# Fitting a nanobody to a Runella DUF2442 protein

How does a binder cover a surface where hydrophobic side chains lie among acidic residues and exposed backbone? Burying nonpolar groups is favourable, but polar groups stripped of water need new partners. A DUF2442 domain-containing protein from Runella poses this problem for a nanobody. All structures and outcomes here are computed, so experiments might show something different.

Target: MTQLQGYIGIQPTIKKIGFTSGGKMSVEFLDGRKIVTPLNRFPSIEKLSAQQRKAWQIIDGIMFSFVDCDEVYHISQLLGKDEFEK

Starting nanobody: QVQLVESGGGLVQAGGSLRLSCAASGFTISGSVSHWYRQAPGKEREWVAAIGSDGSNTHYADSVKGRFTISRDNAKNTVYLQMNSLKPEDTAVYYCNVRKYQYRGRATYYWGQGTQVTVSS

This is the structural model for those sequences.
């Protein structure tokens, strides 16, 4: 039996939030995975200034927001799933 | 009853230090993001500092960077603001804010009553 490949059953934990040239958001995880996404589906993040975007906040390793943002986002939203119910 | 109570304010000479505390009762601060805000007379409330749920991931307003340090002690249910090298411009009422996140991503905001900090020249 071969060893299980990939991250099956491993919850990613957020390390940091960044913003790329071209206006995309990057979410980096402790295990080295990184998700880069356009912001057009995240209007409350898209409207933040560059200074406001520096004040990112991580909640319980799996959610994030910003000081000047009233929305909170779960990492599953980056992959098109609603994982709050799991 | 749910409550945040700030303490540690007072009158201090410029260049001095104060340590503010924000003690929560009726809820736990673990799993929350904590902030300090301040409001000087005749001015809008301004954000000062933030700290993530595990005590890491700190952020500061440019006006206080290098002088103020936010910290938390989840076992004591308390958030702190260490204020060093105080300036008269730091004179304000300082408010503690805790953001507790709920199912489906909505946050509940808890606010303290504030503690006065006055820095004399």
């Amino acid at each position: 039996m071969t060893q299980l490949q990939g991250y099956i059953g491993i919850q990613p934990t957020i390390k940091k939030i960044g913003f790329t040239s071209g206006g995309k958001m990057s979410v980096e995880f402790l295990d080295g995975r990184k998700i880069v996404t356009p912001l057009n589906r995240f209007p409350s993040i898209e409207k933040l200034s560059a200074q406001q975007r520096k004040a990112w906040q991580i909640i319980d390793g799996i959610m994030f927001s910003f000081v000047d943002c009233d929305e909170v986002y779960h990492i599953s939203q980056l992959l098109g799933k609603d994982e709050f119910e799991k | 009853q749910v409550q945040l109570v700030e303490s540690g304010g007072g009158l201090v000479q410029a260049g001095g230090s104060l340590r503010l505390s924000c003690a929560a009762s009726g809820f736990t601060i673990s799993g929350s993001v904590s902030h300090w805000y301040r409001q000087a007379p005749g001015k809008e409330r301004e954000w000062v500092a933030a700290i993530g749920s595990d005590g890491s991931n700190t952020h500061y307003a440019d006006s206080v960077k290098g002088r103020f340090t936010i910290s938390r002690d989840n076992a004591k249910n308390t958030v702190y603001l260490q204020m060093n090298s105080l300036k008269p411009e730091d004179t304000a009422v300082y408010y503690c804010n805790v953001r507790k996140y709920q199912y489906r991503g909505r946050a509940t905001y808890y606010w303290g009553q504030g503690t006065q900090v006055t820095v004399s020249s």

Numbering runs sequentially along each chain, without an antibody scheme.

## Trial 1

If the binder carries histidine 35 to tryptophan, tyrosine 103 to tryptophan and tyrosine 109 to leucine, does binding get stronger?

Prediction: Yes, it strengthens, and this becomes the running best. In CDR3, Trp103 keeps a hydrogen bond to target Glu85 and adds packing against His74, Gln77 and Glu85, plausibly through its larger ring. Trp35 in CDR1 still touches target Val67, while positions 35 and 109 lose their respective hydrogen bonds to target Gln57 and Asp70. The pose shifts and framework Tyr37 bonds to target Asp68. No single substitution can take the credit.

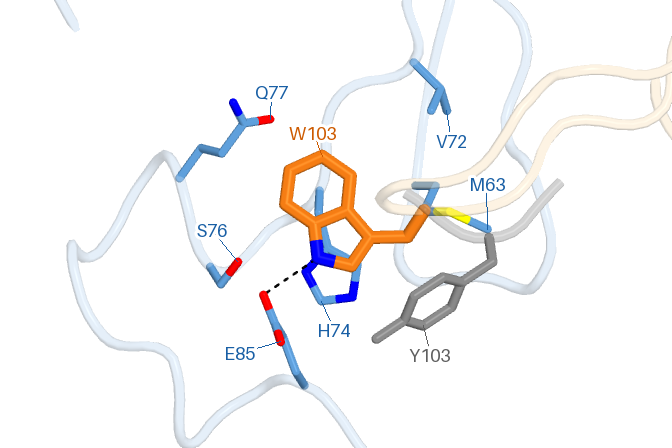
Tyrosine 103 to tryptophan, with the old side chain gray, the new one orange, and target residues including His74, Gln77 and Glu85 blue. Dashes in these pictures mark polar contacts in a single prediction; the text goes by what most predictions agree on, which may be fewer bonds.

## Trial 2

Consider isoleucine 51 to tyrosine, asparagine 57 to aspartate and tyrosine 101 to lysine. Do they raise, lower or preserve binding?

Prediction: They lower it sharply, leaving no reliable pose. In the running best, CDR3's Tyr101 lies against target Ile59 and Val72, hydrophobic neighbours that may suit a charged lysine poorly. The two CDR2 substitutions could also contribute.

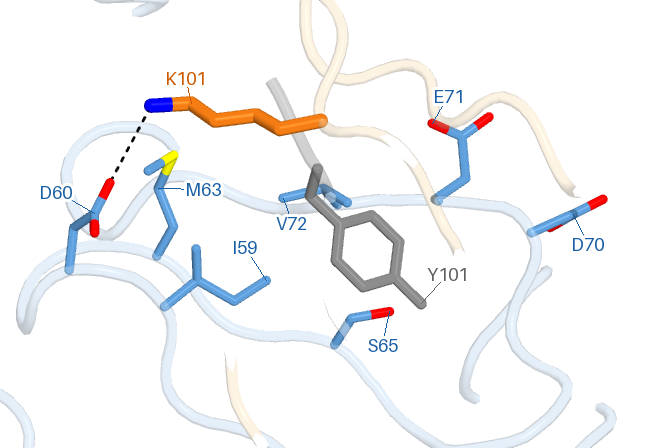
Tyrosine 101 to lysine, near target Ile59, Ser65 and Val72.

## Trial 3

Does glycine 52 to proline favour or disfavour binding?

Prediction: It disfavours binding. Gly52 in CDR2 hydrogen-bonds through its backbone to target Gln57. Proline lacks an amide hydrogen and restricts the backbone, which may disrupt that bond, though the variant's placement is uncertain.

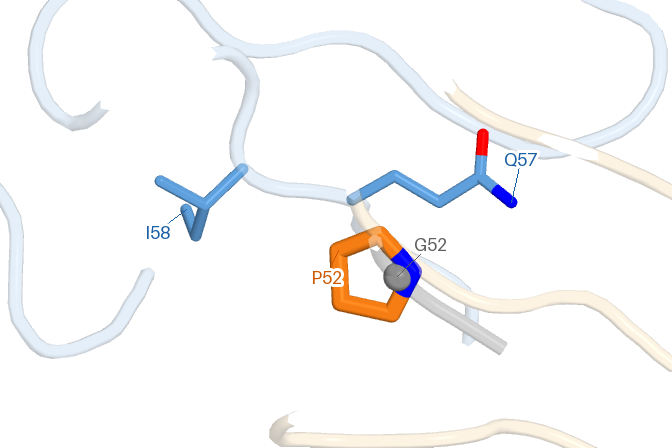
Glycine 52 to proline, beside target Gln57 and Ile58.

## Trial 4

Could glycine 52 to lysine cost the binder some grip?

Prediction: Yes, the grip loosens greatly, and no dependable pose emerges. Lysine retains the amide hydrogen, so this close approach to target Gln57 may require glycine's small size or flexibility.

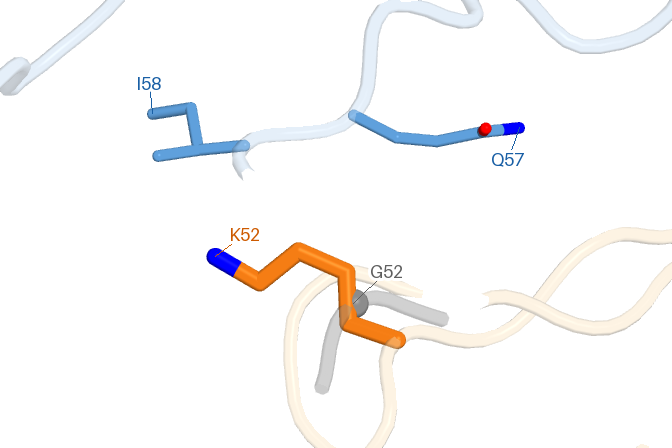
Glycine 52 to lysine, beside target Gln57 and Ile58.

## Trial 5

Is the glycine 31 to proline variant an improvement over the running best?

Prediction: No, it is a step backward. Gly31 only grazes target Ile59 and Asp60, so contacts explain little. Proline may distort CDR1, but the modelled complex is too uncertain to tell.

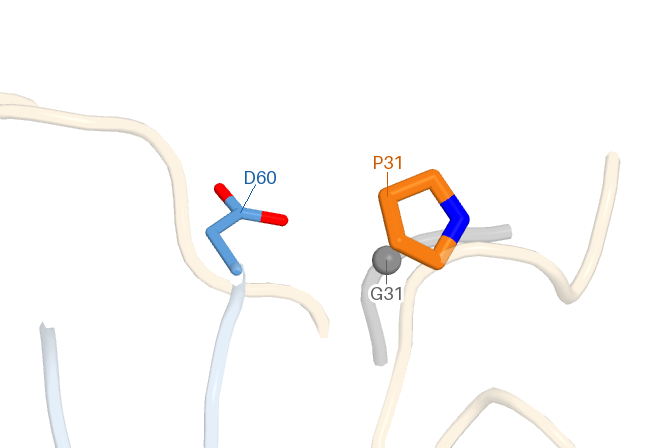
Glycine 31 to proline, near target Asp60.

## Trial 6

How does binding shift if the binder takes on alanine 50 to isoleucine and glycine 52 to methionine?

Prediction: It likely weakens. Both small CDR2 residues sit by target Gln57, and larger replacements may crowd it. The variant cannot be placed reliably, and the two effects are not separated.

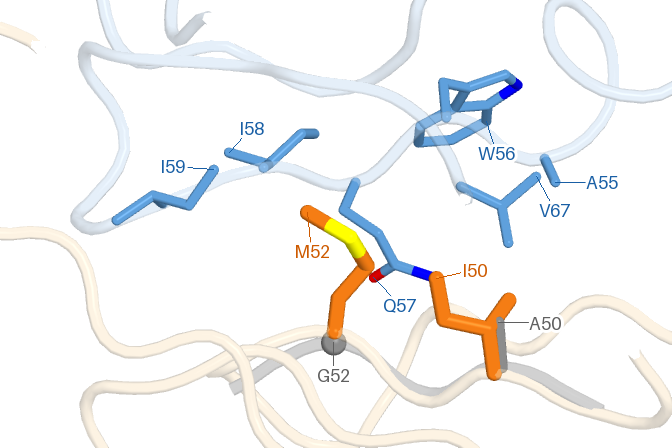
Alanine 50 to isoleucine and glycine 52 to methionine, near target Trp56, Gln57 and Val67.

## Trial 7

If the binder carries asparagine 57 to valine, histidine 59 to phenylalanine and tryptophan 103 to asparagine, does binding get stronger?

Prediction: No, it weakens greatly, with no trustworthy pose. His59 in CDR2 hydrogen-bonds to the backbone of target Lys54 and Trp56, which phenylalanine's ring cannot do. Valine may alter position 57's fit against target Trp56, and Asn103 offers far less packing surface than tryptophan. Any of these could matter.

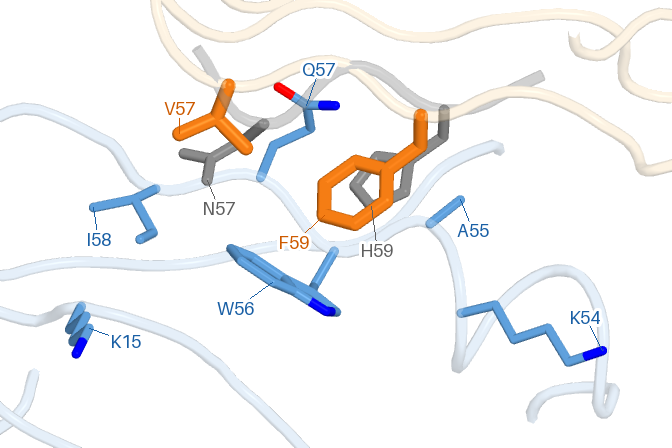
Asparagine 57 to valine and histidine 59 to phenylalanine, near target Lys54, Ala55 and Trp56.

## Trial 8

Consider tryptophan 35 to histidine, glutamine 102 to arginine and tryptophan 103 to phenylalanine. Do they raise, lower or preserve binding?

Prediction: They lower it. The new contacts are uncertain, but smaller rings at 35 and 103 may cover target Val67, His74 and Gln77 less well. Binder Gln102 only brushes target Val72, offering little clue to arginine's effect.

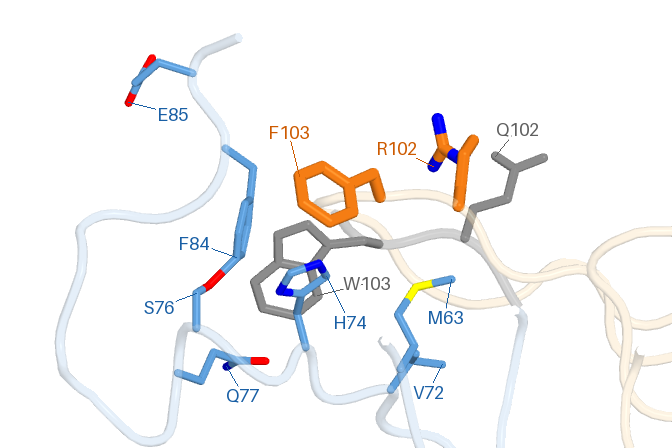
Glutamine 102 to arginine and tryptophan 103 to phenylalanine, near target Val72, His74 and Gln77.

## Trial 9

Do arginine 99 to lysine and tyrosine 101 to valine favour or disfavour binding?

Prediction: They do neither, so the running best stands. In CDR3, Lys99 gives up arginine's salt bridge to target Asp70, keeps the bond to Cys69's backbone, and adds bonds to Ser65 and Phe66's backbone. Val101 loses tyrosine's hydrogen bonds but packs against target Ile59, Met63 and Val72. Lysine may compensate by taking over tyrosine's polar role.

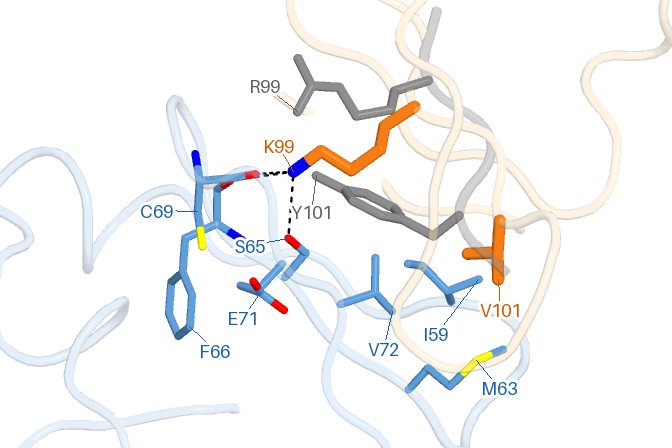
Arginine 99 to lysine and tyrosine 101 to valine, near target Ile59, Ser65 and Cys69.

## Trial 10

Could tryptophan 35 to histidine with tryptophan 103 to phenylalanine cost the binder some grip?

Prediction: Yes, the grip loosens and the pose becomes uncertain. This repeats trial 8 without Arg102, so the smaller rings suffice for a loss. At least one tryptophan probably supplies useful packing.

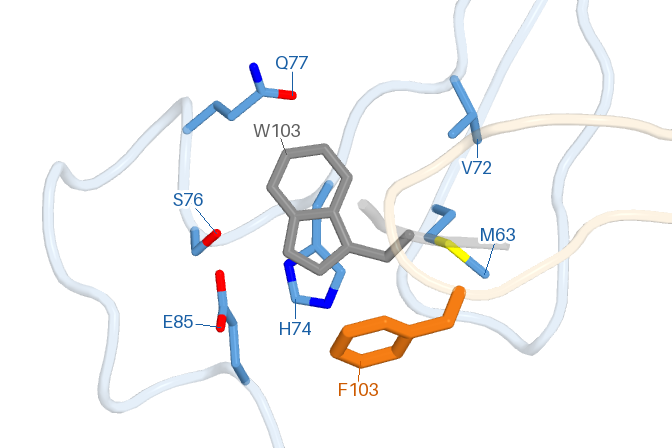
Tryptophan 103 to phenylalanine, near target His74, Gln77 and Glu85.

## Trial 11

Is the variant with serine 32 to methionine and isoleucine 51 to valine an improvement over the running best?

Prediction: Yes, a large one, and both substitutions carry forward. Position 32 in CDR1 makes no lasting target contact before or after, and position 51 still only skims target Gln57. Binder Tyr101 gains packing against target Glu71, but that hardly explains so large a gain.

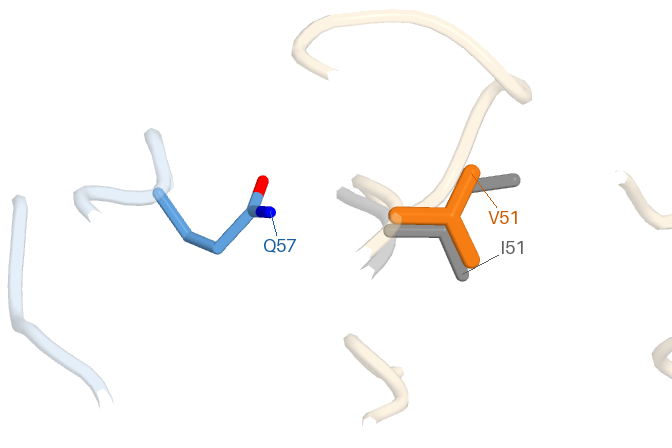
Isoleucine 51 to valine, near target Gln57.

## Trial 12

How does binding shift if the binder takes on arginine 99 to tyrosine?

Prediction: It likely weakens a great deal, with no credible pose. Arg99 pairs with target Asp70 and bonds to Cys69's backbone. Since lysine is tolerated alongside Val101, this acidic loop may prefer a flexible, positive side chain to a neutral ring.

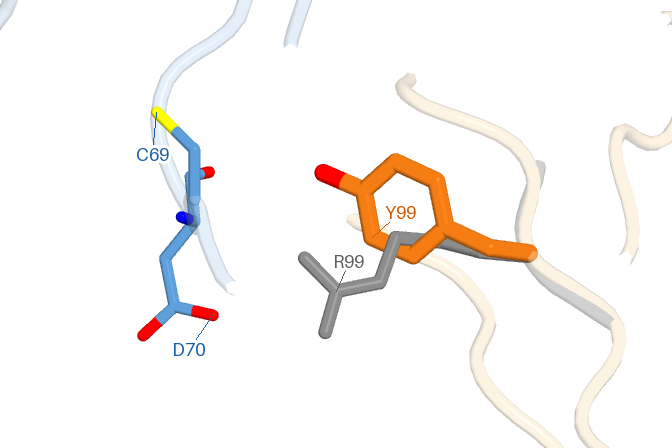
Arginine 99 to tyrosine, near target Cys69 and Asp70.

## Trial 13

If the binder carries tyrosine 101 to isoleucine, does binding get stronger?

Prediction: No, it becomes much weaker. Ile101 still meets target Ile59 and Val72, but loses packing against Ser65 and Glu71 and hydrogen bonds to Ser65 and Cys69's backbone. Unlike Val101 in trial 9, it has no Lys99 alongside, which may explain the difference.

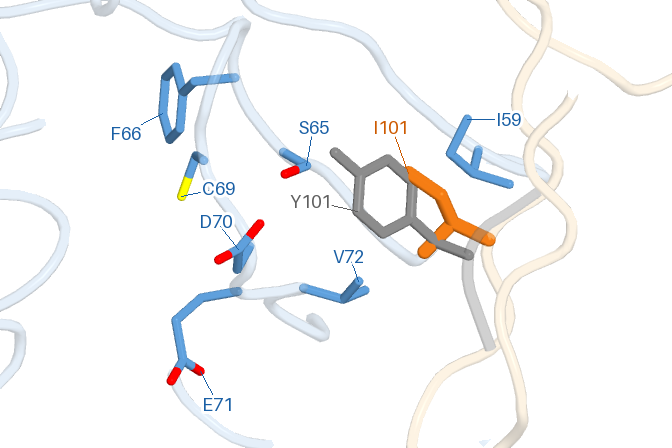
Tyrosine 101 to isoleucine, near target Ile59, Ser65 and Val72.

## Trial 14

Consider tyrosine 101 to phenylalanine. Does it raise, lower or preserve binding?

Prediction: It lowers it, though less than isoleucine does. The ring keeps its packing against target Ile59, Ser65 and Val72, but both hydrogen bonds and the Glu71 contact disappear. Binder Arg104 also loses its salt bridge to target Asp82. Ring and hydroxyl each appear to contribute.

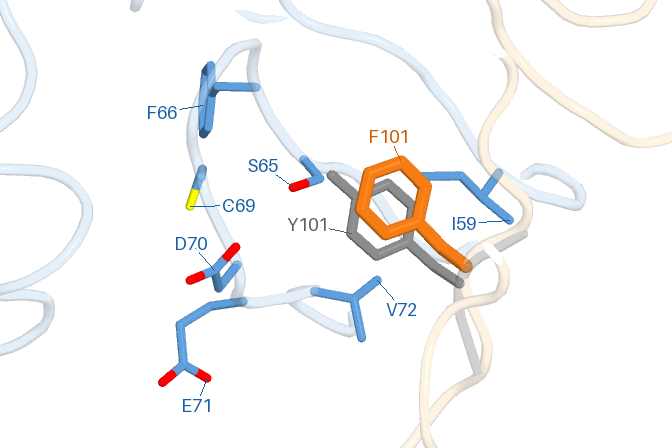
Tyrosine 101 to phenylalanine, near target Ser65, Cys69 and Glu71.

## Trial 15

Does alanine 107 to serine favour or disfavour binding?

Prediction: It favours binding and joins the running best. Ala107 in CDR3 has no persistent target contact, whereas serine lightly touches target Asp70, where a hydroxyl may be welcome. Elsewhere, binder Trp35 gains packing against target Gln57 and Phe66, and framework Trp47 bonds to target Gln51's backbone, so the benefit may be indirect.

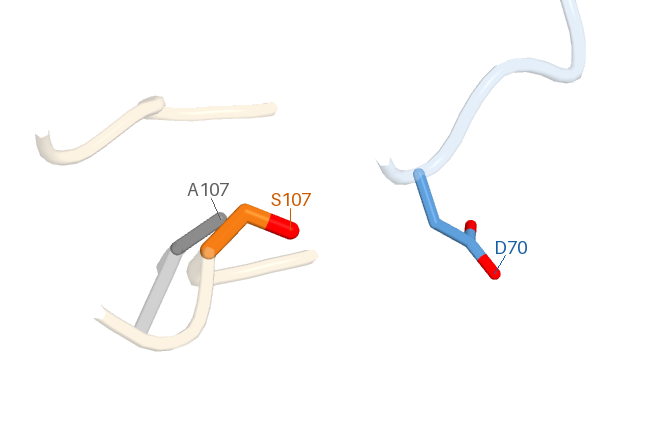
Alanine 107 to serine, near target Asp70.

## Trial 16

Could tryptophan 35 to asparagine, asparagine 57 to histidine and histidine 59 to phenylalanine cost the binder some grip?

Prediction: Yes, the grip loosens. Asn35 scarcely reaches target Gln57 and Val67 and loses Phe66. His57 and Phe59 preserve packing against target Trp56, but their positions lose hydrogen bonds to target Gln57 and the backbone of Lys54 and Trp56. Both kinds of loss may count.

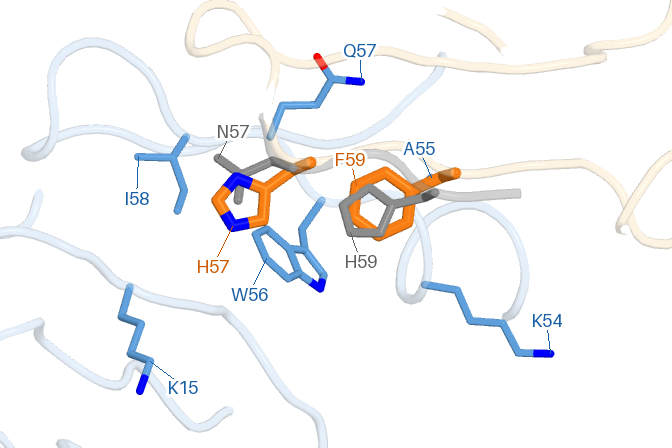
Asparagine 57 to histidine and histidine 59 to phenylalanine, near target Lys54, Trp56 and Gln57.

## Trial 17

Is the variant with asparagine 57 to leucine, histidine 59 to phenylalanine and tyrosine 101 to leucine an improvement over the running best?

Prediction: No, it is a long step backward, with no convincing pose. All three replacements are nonpolar, so positions 59 and 101 can no longer offer side-chain hydrogen bonds to the target backbone. That probably undermines CDR2 and CDR3 together.

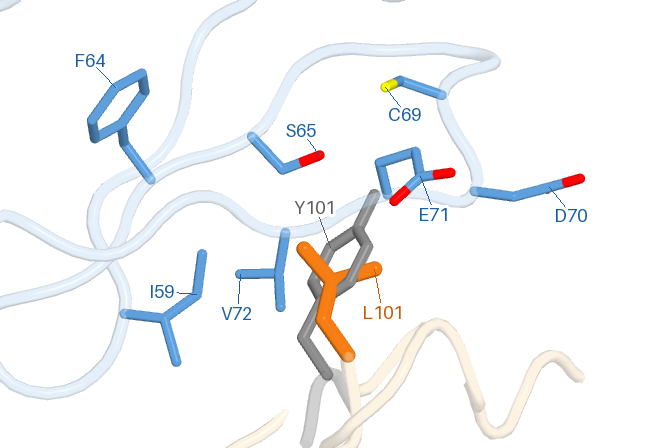
Tyrosine 101 to leucine, near target Ile59, Ser65 and Val72.

## Which design comes out best?

The design from trial 15 is predicted to bind far better than the start, with moderate confidence in its interface. It carries Met32, Trp35, Val51, Trp103, Ser107 and Leu109.

Final nanobody: QVQLVESGGGLVQAGGSLRLSCAASGFTISGMVSWWYRQAPGKEREWVAAVGSDGSNTHYADSVKGRFTISRDNAKNTVYLQMNSLKPEDTAVYYCNVRKYQWRGRSTLYWGQGTQVTVSS

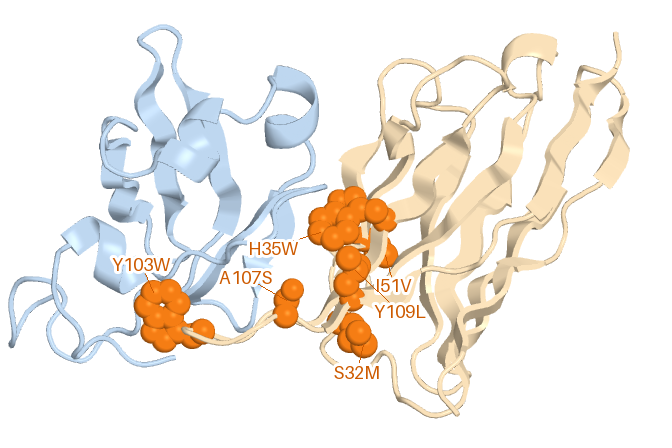
The final complex, with the target pale blue, the binder pale orange and side chains that differ from the start as orange spheres.

## What does this target want from a binder?

In CDR3, the predictions favour tyrosine at 101, with its ring against target Ile59 and Val72 and hydrogen bonds to Ser65 and nearby backbone. They also favour a positive side chain at 99, beside target Cys69 and Asp70.

Tryptophans at 35 and 103 supply broad packing, the first over target Gln57, Phe66 and Val67, the second over Met63, His74 and Gln77. Binder Asn57 and His59 hold the target stretch from Lys54 to Gln57. Support for these four comes only from combined substitutions. Framework Tyr37 and Trp47 and salt bridges from binder Asp62 and Arg104 extend the modelled interface but are untested. Met32 with Val51, and separately Ser107, are favoured despite little direct contact.

The predictions argue against replacing binder Gly52, placing proline at 31 or tyrosine at 99, and trading hydrogen-bonding side chains for nonpolar ones unless a neighbour can take over their bonds.